# Mutating a nanobody against a bacterial anti-sigma factor antagonist

The target was a bacterial anti-sigma factor antagonist: MMERKMIQDVSVIDISGDIDFREMIRIKDVIGSLIDREQTKVVLNLRSVDHINYLSIGVLLERLRVLRNLNGDLKLAGMTPYVRDIFRVVGMDRFFEEYMTLEDAIDSFDDDWEGEGTFH

The starting nanobody, numbered sequentially along its chain, was: EVQLVESGGGLVQPGGSLTLSCAASGSILSNYISAWYRQAPGKKRELVAGIRLSGSTHYADSVKGRFTISRDNAKNSVYLQMNSLRAEDTAVYYCAVRGPTWGGSTHWGQGTLVTVSS

Backbone model:
């Protein structure tokens, strides 16, 4: 299941359940419509995602590159260790900014560098 | 794994300019969130500037308009261009990087001293 909303000029795509190849194509299309509306700050909220088809992760990398060329970004939030390991096994984890919570991912688009905690 | 070496510090007069360099080895710097911090004697270490994987930049209010952070992927390096230097900018400057994955470690350089004095 997929829902979209806007929070603090950041577009959030909430996904639940399993992401197979068909669902990944729907995600690609949703991001395309956001780009058409000049909404280039995007977070995938993966908090409720149980599994992702590893052969389809390249679609996210393609969308990431398009968004970055438009001065935006595609950030990942709330991955379980299992889903994170799928990204790591295919070598795709290093390209995405990842956050433990949706709130942290949204805040990372602001200039709140002191809230990240990783540089203290 | 990743090792960071800062260079370019030195003595400069107020109003002068310096370019700091941070060369990375052991990893590709474009896969890291990178920042410059500084610490003056008796003060807390403070963020000066940062650059994200996207290329988006951030600056402390005290340096906006005077300092510019940049990344050169071909040289695997991050730079800090410091213009219109003031006595208050005197500090040890540190390069820092963090991977983009959750739970990633921060890696620090050894620091380079910048002294702004007549």
């Amino acid at each position: 299941m997929m829902e979209r909303k806007m929070i603090q000029d950041v577009s959030v795509i909430d996904i639940s359940g399993d992401i197979d190849f068909r669902e990944m194509i729907r995600i690609k299309d949703v991001i395309g419509s956001l780009i058409d509306r000049e909404q280039t700050k995007v977070v995938l909220n993966l908090r409720s995602v149980d599994h992702i088809n590893y052969l389809s992760i390249g679609v996210l990398l393609e969308r990431l590159r398009v968004l970055r060329n438009l001065n935006g970004d595609l950030k990942l939030a709330g991955m379980t260790p299992y889903v994170r390991d799928i990204f790591r096994v295919v070598g795709m984890d290093r390209f995405f900014e990842e956050y433990m919570t949706l709130e942290d991912a949204i805040d990372s688009f602001d200039d709140d560098w002191e809230g990240e905690g990783t540089f203290h | 794994e990743v090792q960071l070496v800062e260079s370019g510090g030195g003595l400069v007069q107020p109003g002068g300019s310096l370019t700091l360099s941070c060369a990375a080895s052991g990893s590709i710097l474009s896969n890291y969130i990178s920042a410059w911090y500084r610490q003056a004697p008796g003060k807390k270490r403070e963020l000066v500037a940062g650059i994200r994987l996207s290329g988006s930049t951030h600056y402390a209010d005290s340096v906006k308009g005077r300092f510019t952070i940049s990344r050169d992927n071909a040289k695997n390096s991050v730079y800090l261009q410091m213009n219109s230097l003031r006595a208050e900018d005197t500090a040890v400057y540190y390069c820092a990087v963090r991977g983009p994955t959750w739970g990633g470690s921060t890696h620090w350089g050894q620091g380079t001293l910048v002294t702004v004095s007549s």

Nothing was tested at the bench: all structures and effects on binding were predicted by a model.

## R52→F

Given R52→F in CDR2, the binder was predicted to bind far worse. Its arginine had formed a salt bridge with target E97, hydrogen-bonded to Y99 and rested against W113, despite the nearby positive charge of target K75. Phenylalanine could supply neither polar bond, a plausible reason why the mutant had no reliable placement on the target.

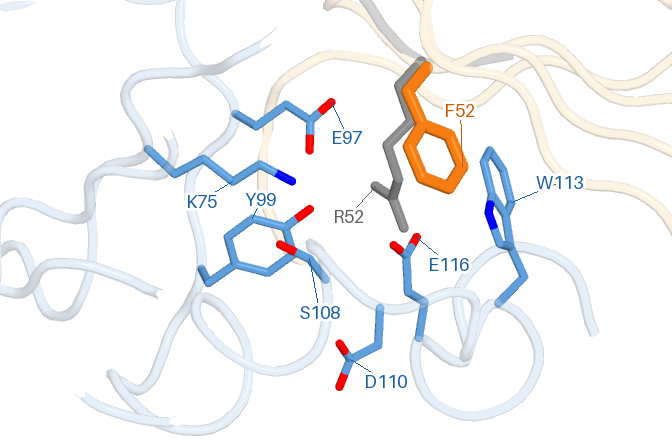
R52→F overlaid on the earlier pose, with the old side chain gray, the new one orange and target residues, including K75, E97, Y99 and W113, blue. Only one of the repeated predictions is pictured each time, with dashes for its possible hydrogen bonds; the text goes by what most predictions agree on, which may be fewer bonds.

## R52→L and L53→Y

Together, R52→L and L53→Y weakened predicted affinity. Leucine removed the charge that had paired with target E97, while tyrosine put a larger ring where the binder had touched target F95. No trustworthy pose emerged, and the two effects could not be separated.

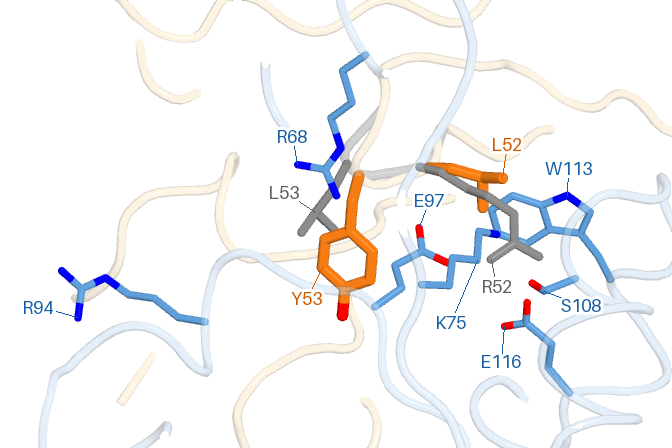
R52→L and L53→Y overlaid on the earlier pose, near target R68, R94, E97 and W113.

## G50→K

The G50→K mutant was compared with the incumbent, still the starting design, and its modelled binding was far worse. This CDR2 glycine had only grazed target W113. A long, charged lysine may not have fitted there, though the model offered no dependable complex to check.

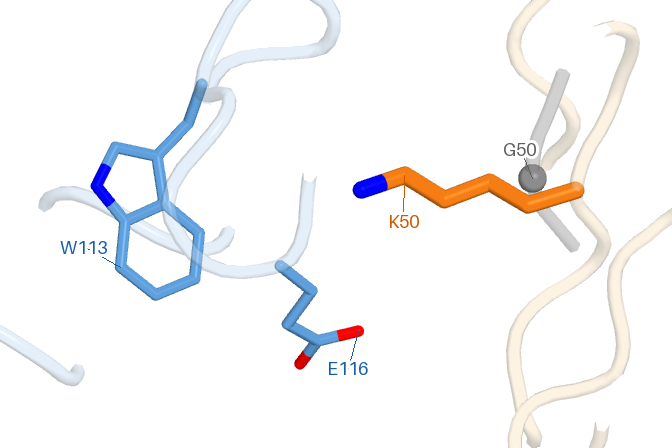
G50→K beside target W113 and E116.

## W102→P

For W102→P in CDR3, the predicted binding outlook was positive. Tryptophan had lain against target E98 and M100, with a backbone hydrogen bond to E98. Proline lost that bond but touched both residues and Y99 as well, while binder H58 gained a hydrogen bond to target D111. The compact ring may have seated the loop better. This mutant became the incumbent.

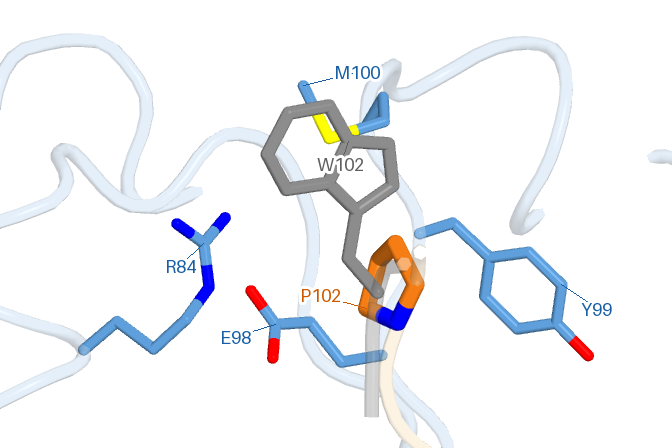
W102→P with target R84, E98, Y99 and M100.

## R52→L and L53→I

Computed binding with R52→L and L53→I worsened sharply, leaving no convincing pose. Binder L53 had contacted target R68 and F95, and isoleucine preserved its greasy character. Losing the arginine's bonds to target E97 and Y99 therefore seemed the likelier cause, although this pair could not establish that.

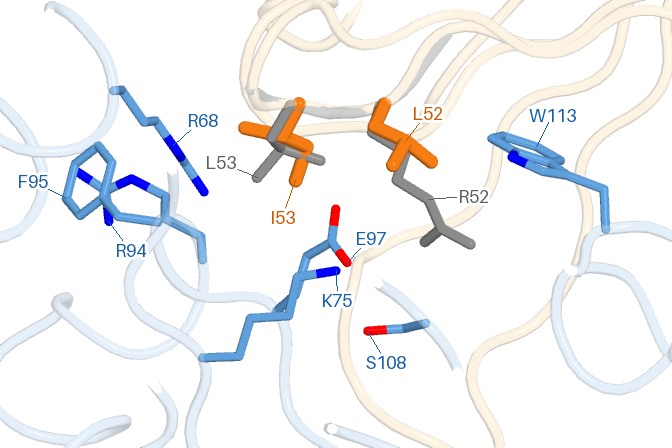
R52→L and L53→I overlaid on the earlier pose, among target R68, F95, E97 and W113.

## R98→Q

With R98→Q installed in CDR3, the nanobody was expected to bind about equally well. Glutamine stayed against target F119 but gave up the arginine's packing and hydrogen bond with target T118. A new bond from binder Y37 to the backbone of target G117 may have compensated. The incumbent kept R98.

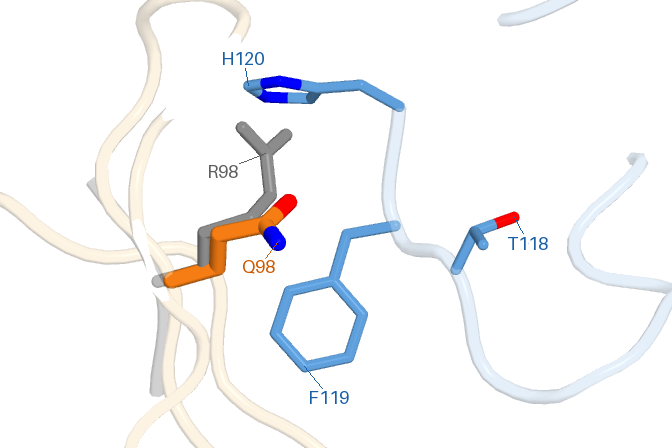
R98→Q next to target T118, F119 and H120.

## I33→V and S54→G

Once given I33→V and S54→G, the binder was predicted to hold the target much less well. I33 in CDR1 had nestled against target W113 and F119, and S54 in CDR2 against target R68 and D73. Both mutations trimmed away atoms, perhaps loosening two patches at once, but no reliable pose showed which mattered.

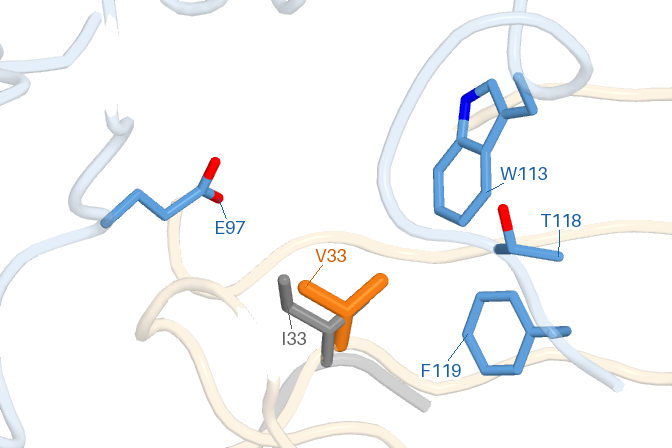
I33→V with target E97, W113, T118 and F119.

## R52→N and H58→W

The pairing of R52→N and H58→W greatly reduced predicted affinity. Asparagine could not reproduce the salt bridge to target E97, and bulky tryptophan replaced a CDR2 histidine that had hydrogen-bonded to target D111 and touched W113. Either change could have explained why the model failed to settle on a complex.

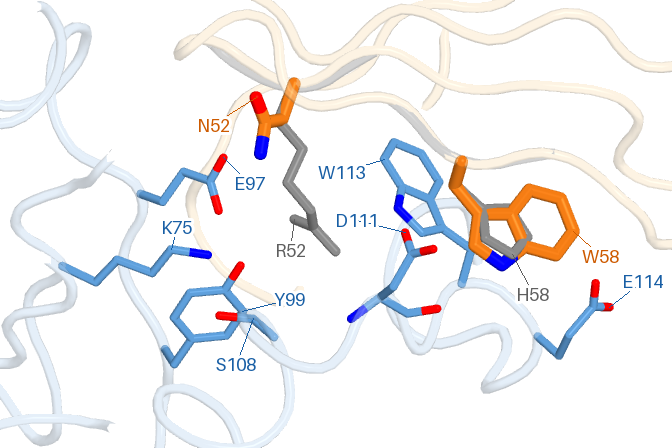
R52→N and H58→W overlaid on the earlier pose, near target E97, Y99, D111 and W113.

## S34→L

Set against the incumbent, S34→L was judged far worse in computed binding. The CDR1 serine had merely brushed target W113 and F119, so its contacts explained little, and the mutant's placement was uncertain. Leucine might have disturbed binder neighbours I33 and A35, which both met target F119 in the starting design.

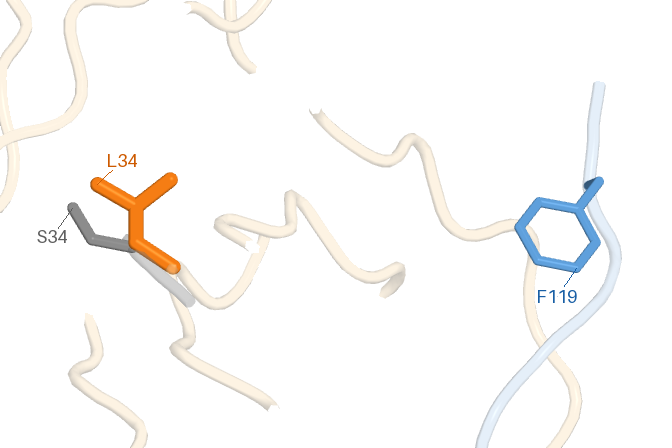
S34→L near target F119.

## I33→W and P100→Y

The predicted outlook for I33→W with P100→Y was strongly negative. Binder I33 had fitted against target W113 and F119, while P100 in CDR3 had sat against target R94, F96 and E97 and shared a backbone hydrogen bond with E98. Two large aromatics may have overfilled these sites; no credible pose was found.

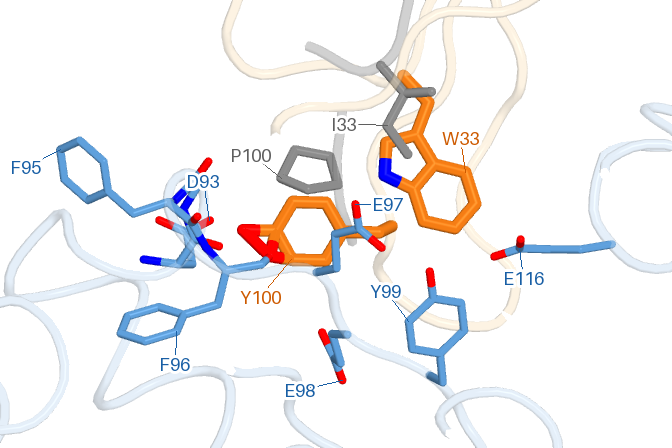
I33→W and P100→Y with target residues including R94, F96, E97 and E98.

## T101→S

Modelled binding with T101→S held about level. The CDR3 threonine had leaned on target D93, whereas serine hydrogen-bonded to target E98. Meanwhile, binder H58 lost its hydrogen bond to target D111. Gains and losses apparently cancelled, and the mutation was not kept.

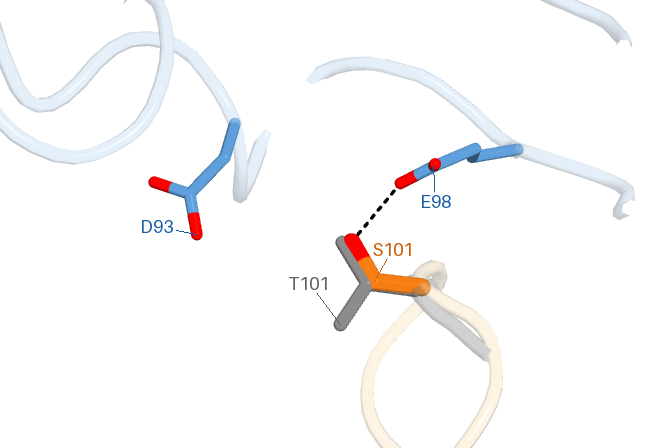
T101→S with target D93 and E98.

## P100→N and P102→H

With P100→N and P102→H in place, the nanobody was predicted to be a better binder. N100 retained the contact with target R94 and the backbone bond to E98, and added hydrogen bonds to the backbones of D93 and F96. Where P102 had simply rested on target E98, Y99 and M100, H102 paired backbone to backbone with E98, touched Y99 and D104, and hydrogen-bonded to the backbone of E116.

Unlike proline, both new residues could donate hydrogen bonds, which probably suited the target's accessible backbone, though neither was tested alone. Elsewhere, binder L53 moved from target F95 to E97, and binder H58 lost its bond to target D111. The double mutant became the incumbent.

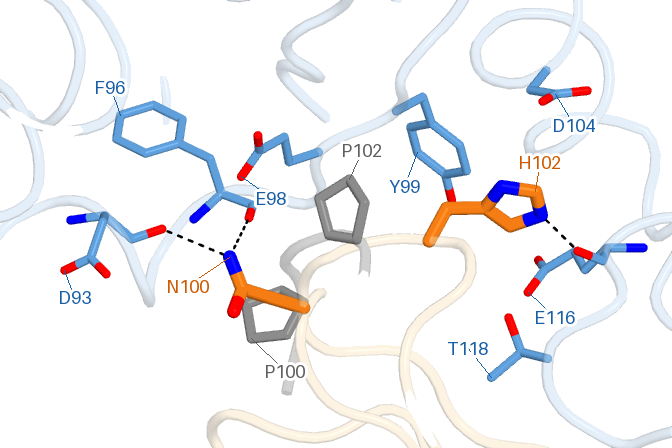
P100→N and P102→H among target D93, F96, E98, Y99, D104 and E116.

## H58→L

Given H58→L, the binder was expected to bind less well. Leucine touched target D111 and W113 just as histidine had, but binder R52 lost its packing against W113, and binder A96 and T106 lost theirs against target F119. The cost seemed to be indirect, through a looser fit around the two aromatics.

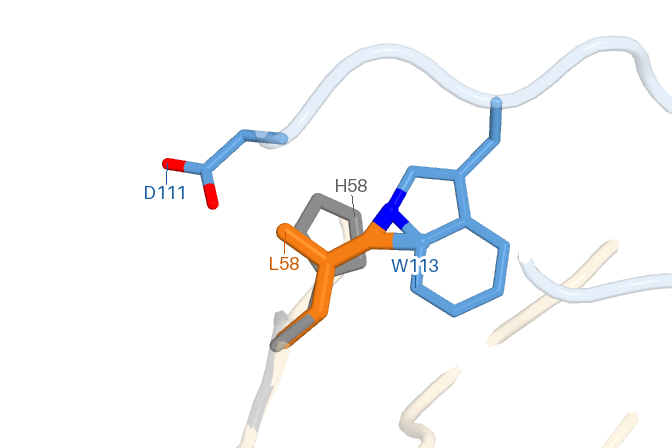
H58→L beside target D111 and W113.

## S54→K and A96→W

Combining S54→K and A96→W cut predicted affinity steeply and left the pose unresolved. Lysine brought length and positive charge to a site touching both R68 and D73 of the target. Tryptophan replaced a small CDR3 alanine that had lain against target F119. Crowding at either site was a plausible cause.

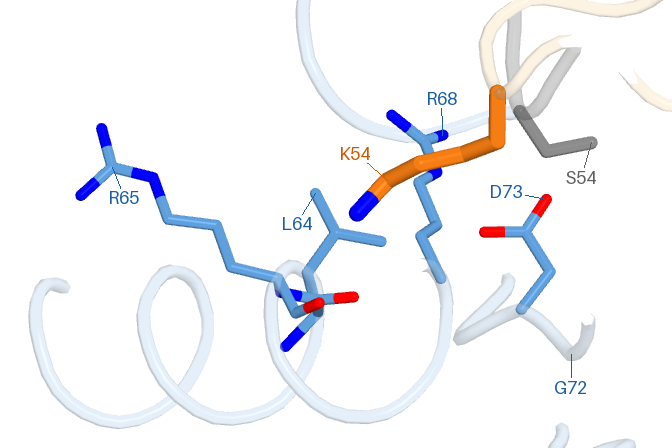
S54→K overlaid on the earlier pose, near target R65, R68, G72 and D73.

## G104→S

When G104→S was weighed against the incumbent, its predicted binding came out better. Neither residue made steady contact with the target, so contacts did not explain the gain. Replacing a flexible glycine may have steadied CDR3. The mutation was carried forward.

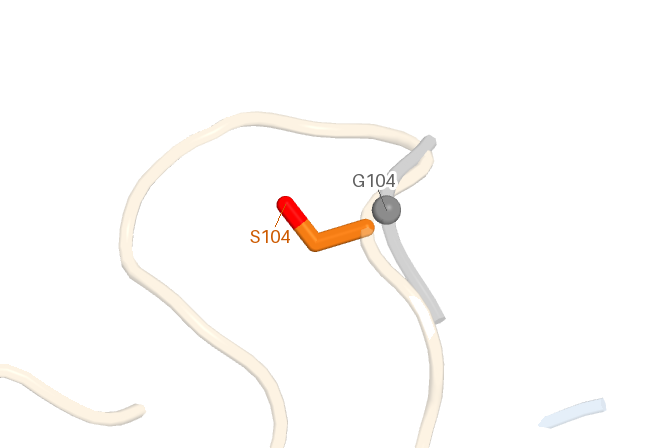
G104→S, with no target residue close enough to draw.

## S34→A and R98→Y

For S34→A with R98→Y, the computed binding outlook was very poor. Alanine lost the serine's faint contacts with target W113 and F119, and tyrosine skimmed target W113 instead of G117, T118 and F119. The binder also shifted: its N31 left target R94, its H58 left target D111, and its N100 lost the bond to target D93. That shift probably mattered, but could not be assigned to either mutation.

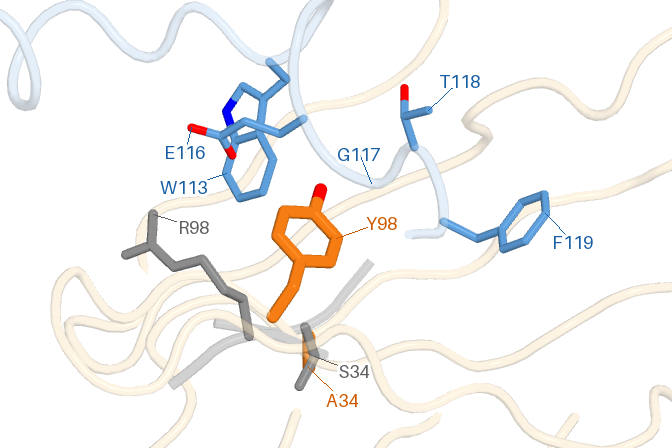
S34→A and R98→Y with target W113, E116, G117, T118 and F119.

## R98→Q in the newer incumbent

Predicted binding with R98→Q again held roughly steady. In this background, arginine had only brushed target G117, T118 and F119, while glutamine settled against T118 and F119 and hydrogen-bonded to the T118 backbone. The closer contact brought no clear advantage, and the incumbent stayed.

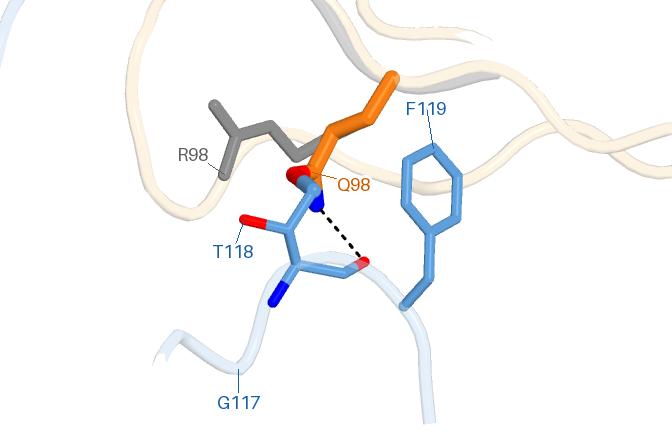
R98→Q alongside target G117, T118 and F119.

## The final design and what the target wanted

The best design carried P100→N, W102→H (by way of proline) and G104→S: EVQLVESGGGLVQPGGSLTLSCAASGSILSNYISAWYRQAPGKKRELVAGIRLSGSTHYADSVKGRFTISRDNAKNSVYLQMNSLRAEDTAVYYCAVRGNTHGSSTHWGQGTLVTVSS

It was predicted to bind far better than the starting nanobody, with moderate confidence in the modelled interface.

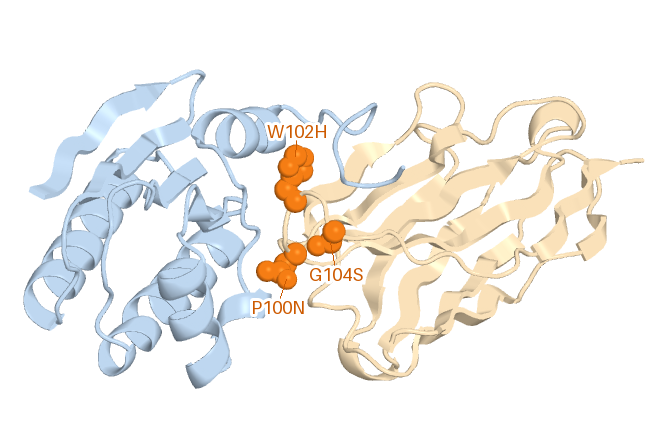
The final complex, with the target pale blue, the binder pale orange and side chains that differ from the start as orange spheres.

The predictions favored a close fit around two target aromatics. Binder I33, L47, R52 and H58 met W113, while binder I33, A35, Y37, A96 and T106 met F119. Histidine was preferred to leucine at binder position 58. Arginine was favored at 52, probably for its salt bridge to target E97: every mutant lacking it fared worse, although only phenylalanine was tried alone.

In CDR3, the predictions favored the polar pair N100 and H102, which hydrogen-bonded to the target backbone at D93, F96, E98 and, in the final model, G117. They also preferred serine to glycine at binder position 104, despite its lack of steady contact, and tolerated glutamine at 98 and serine at 101.

They argued against the larger side chains tried at binder G50 and S34. Resizing I33 or S54, or placing large aromatics at binder positions 58, 96, 98 or 100, also looked risky, though that evidence came only from paired mutations.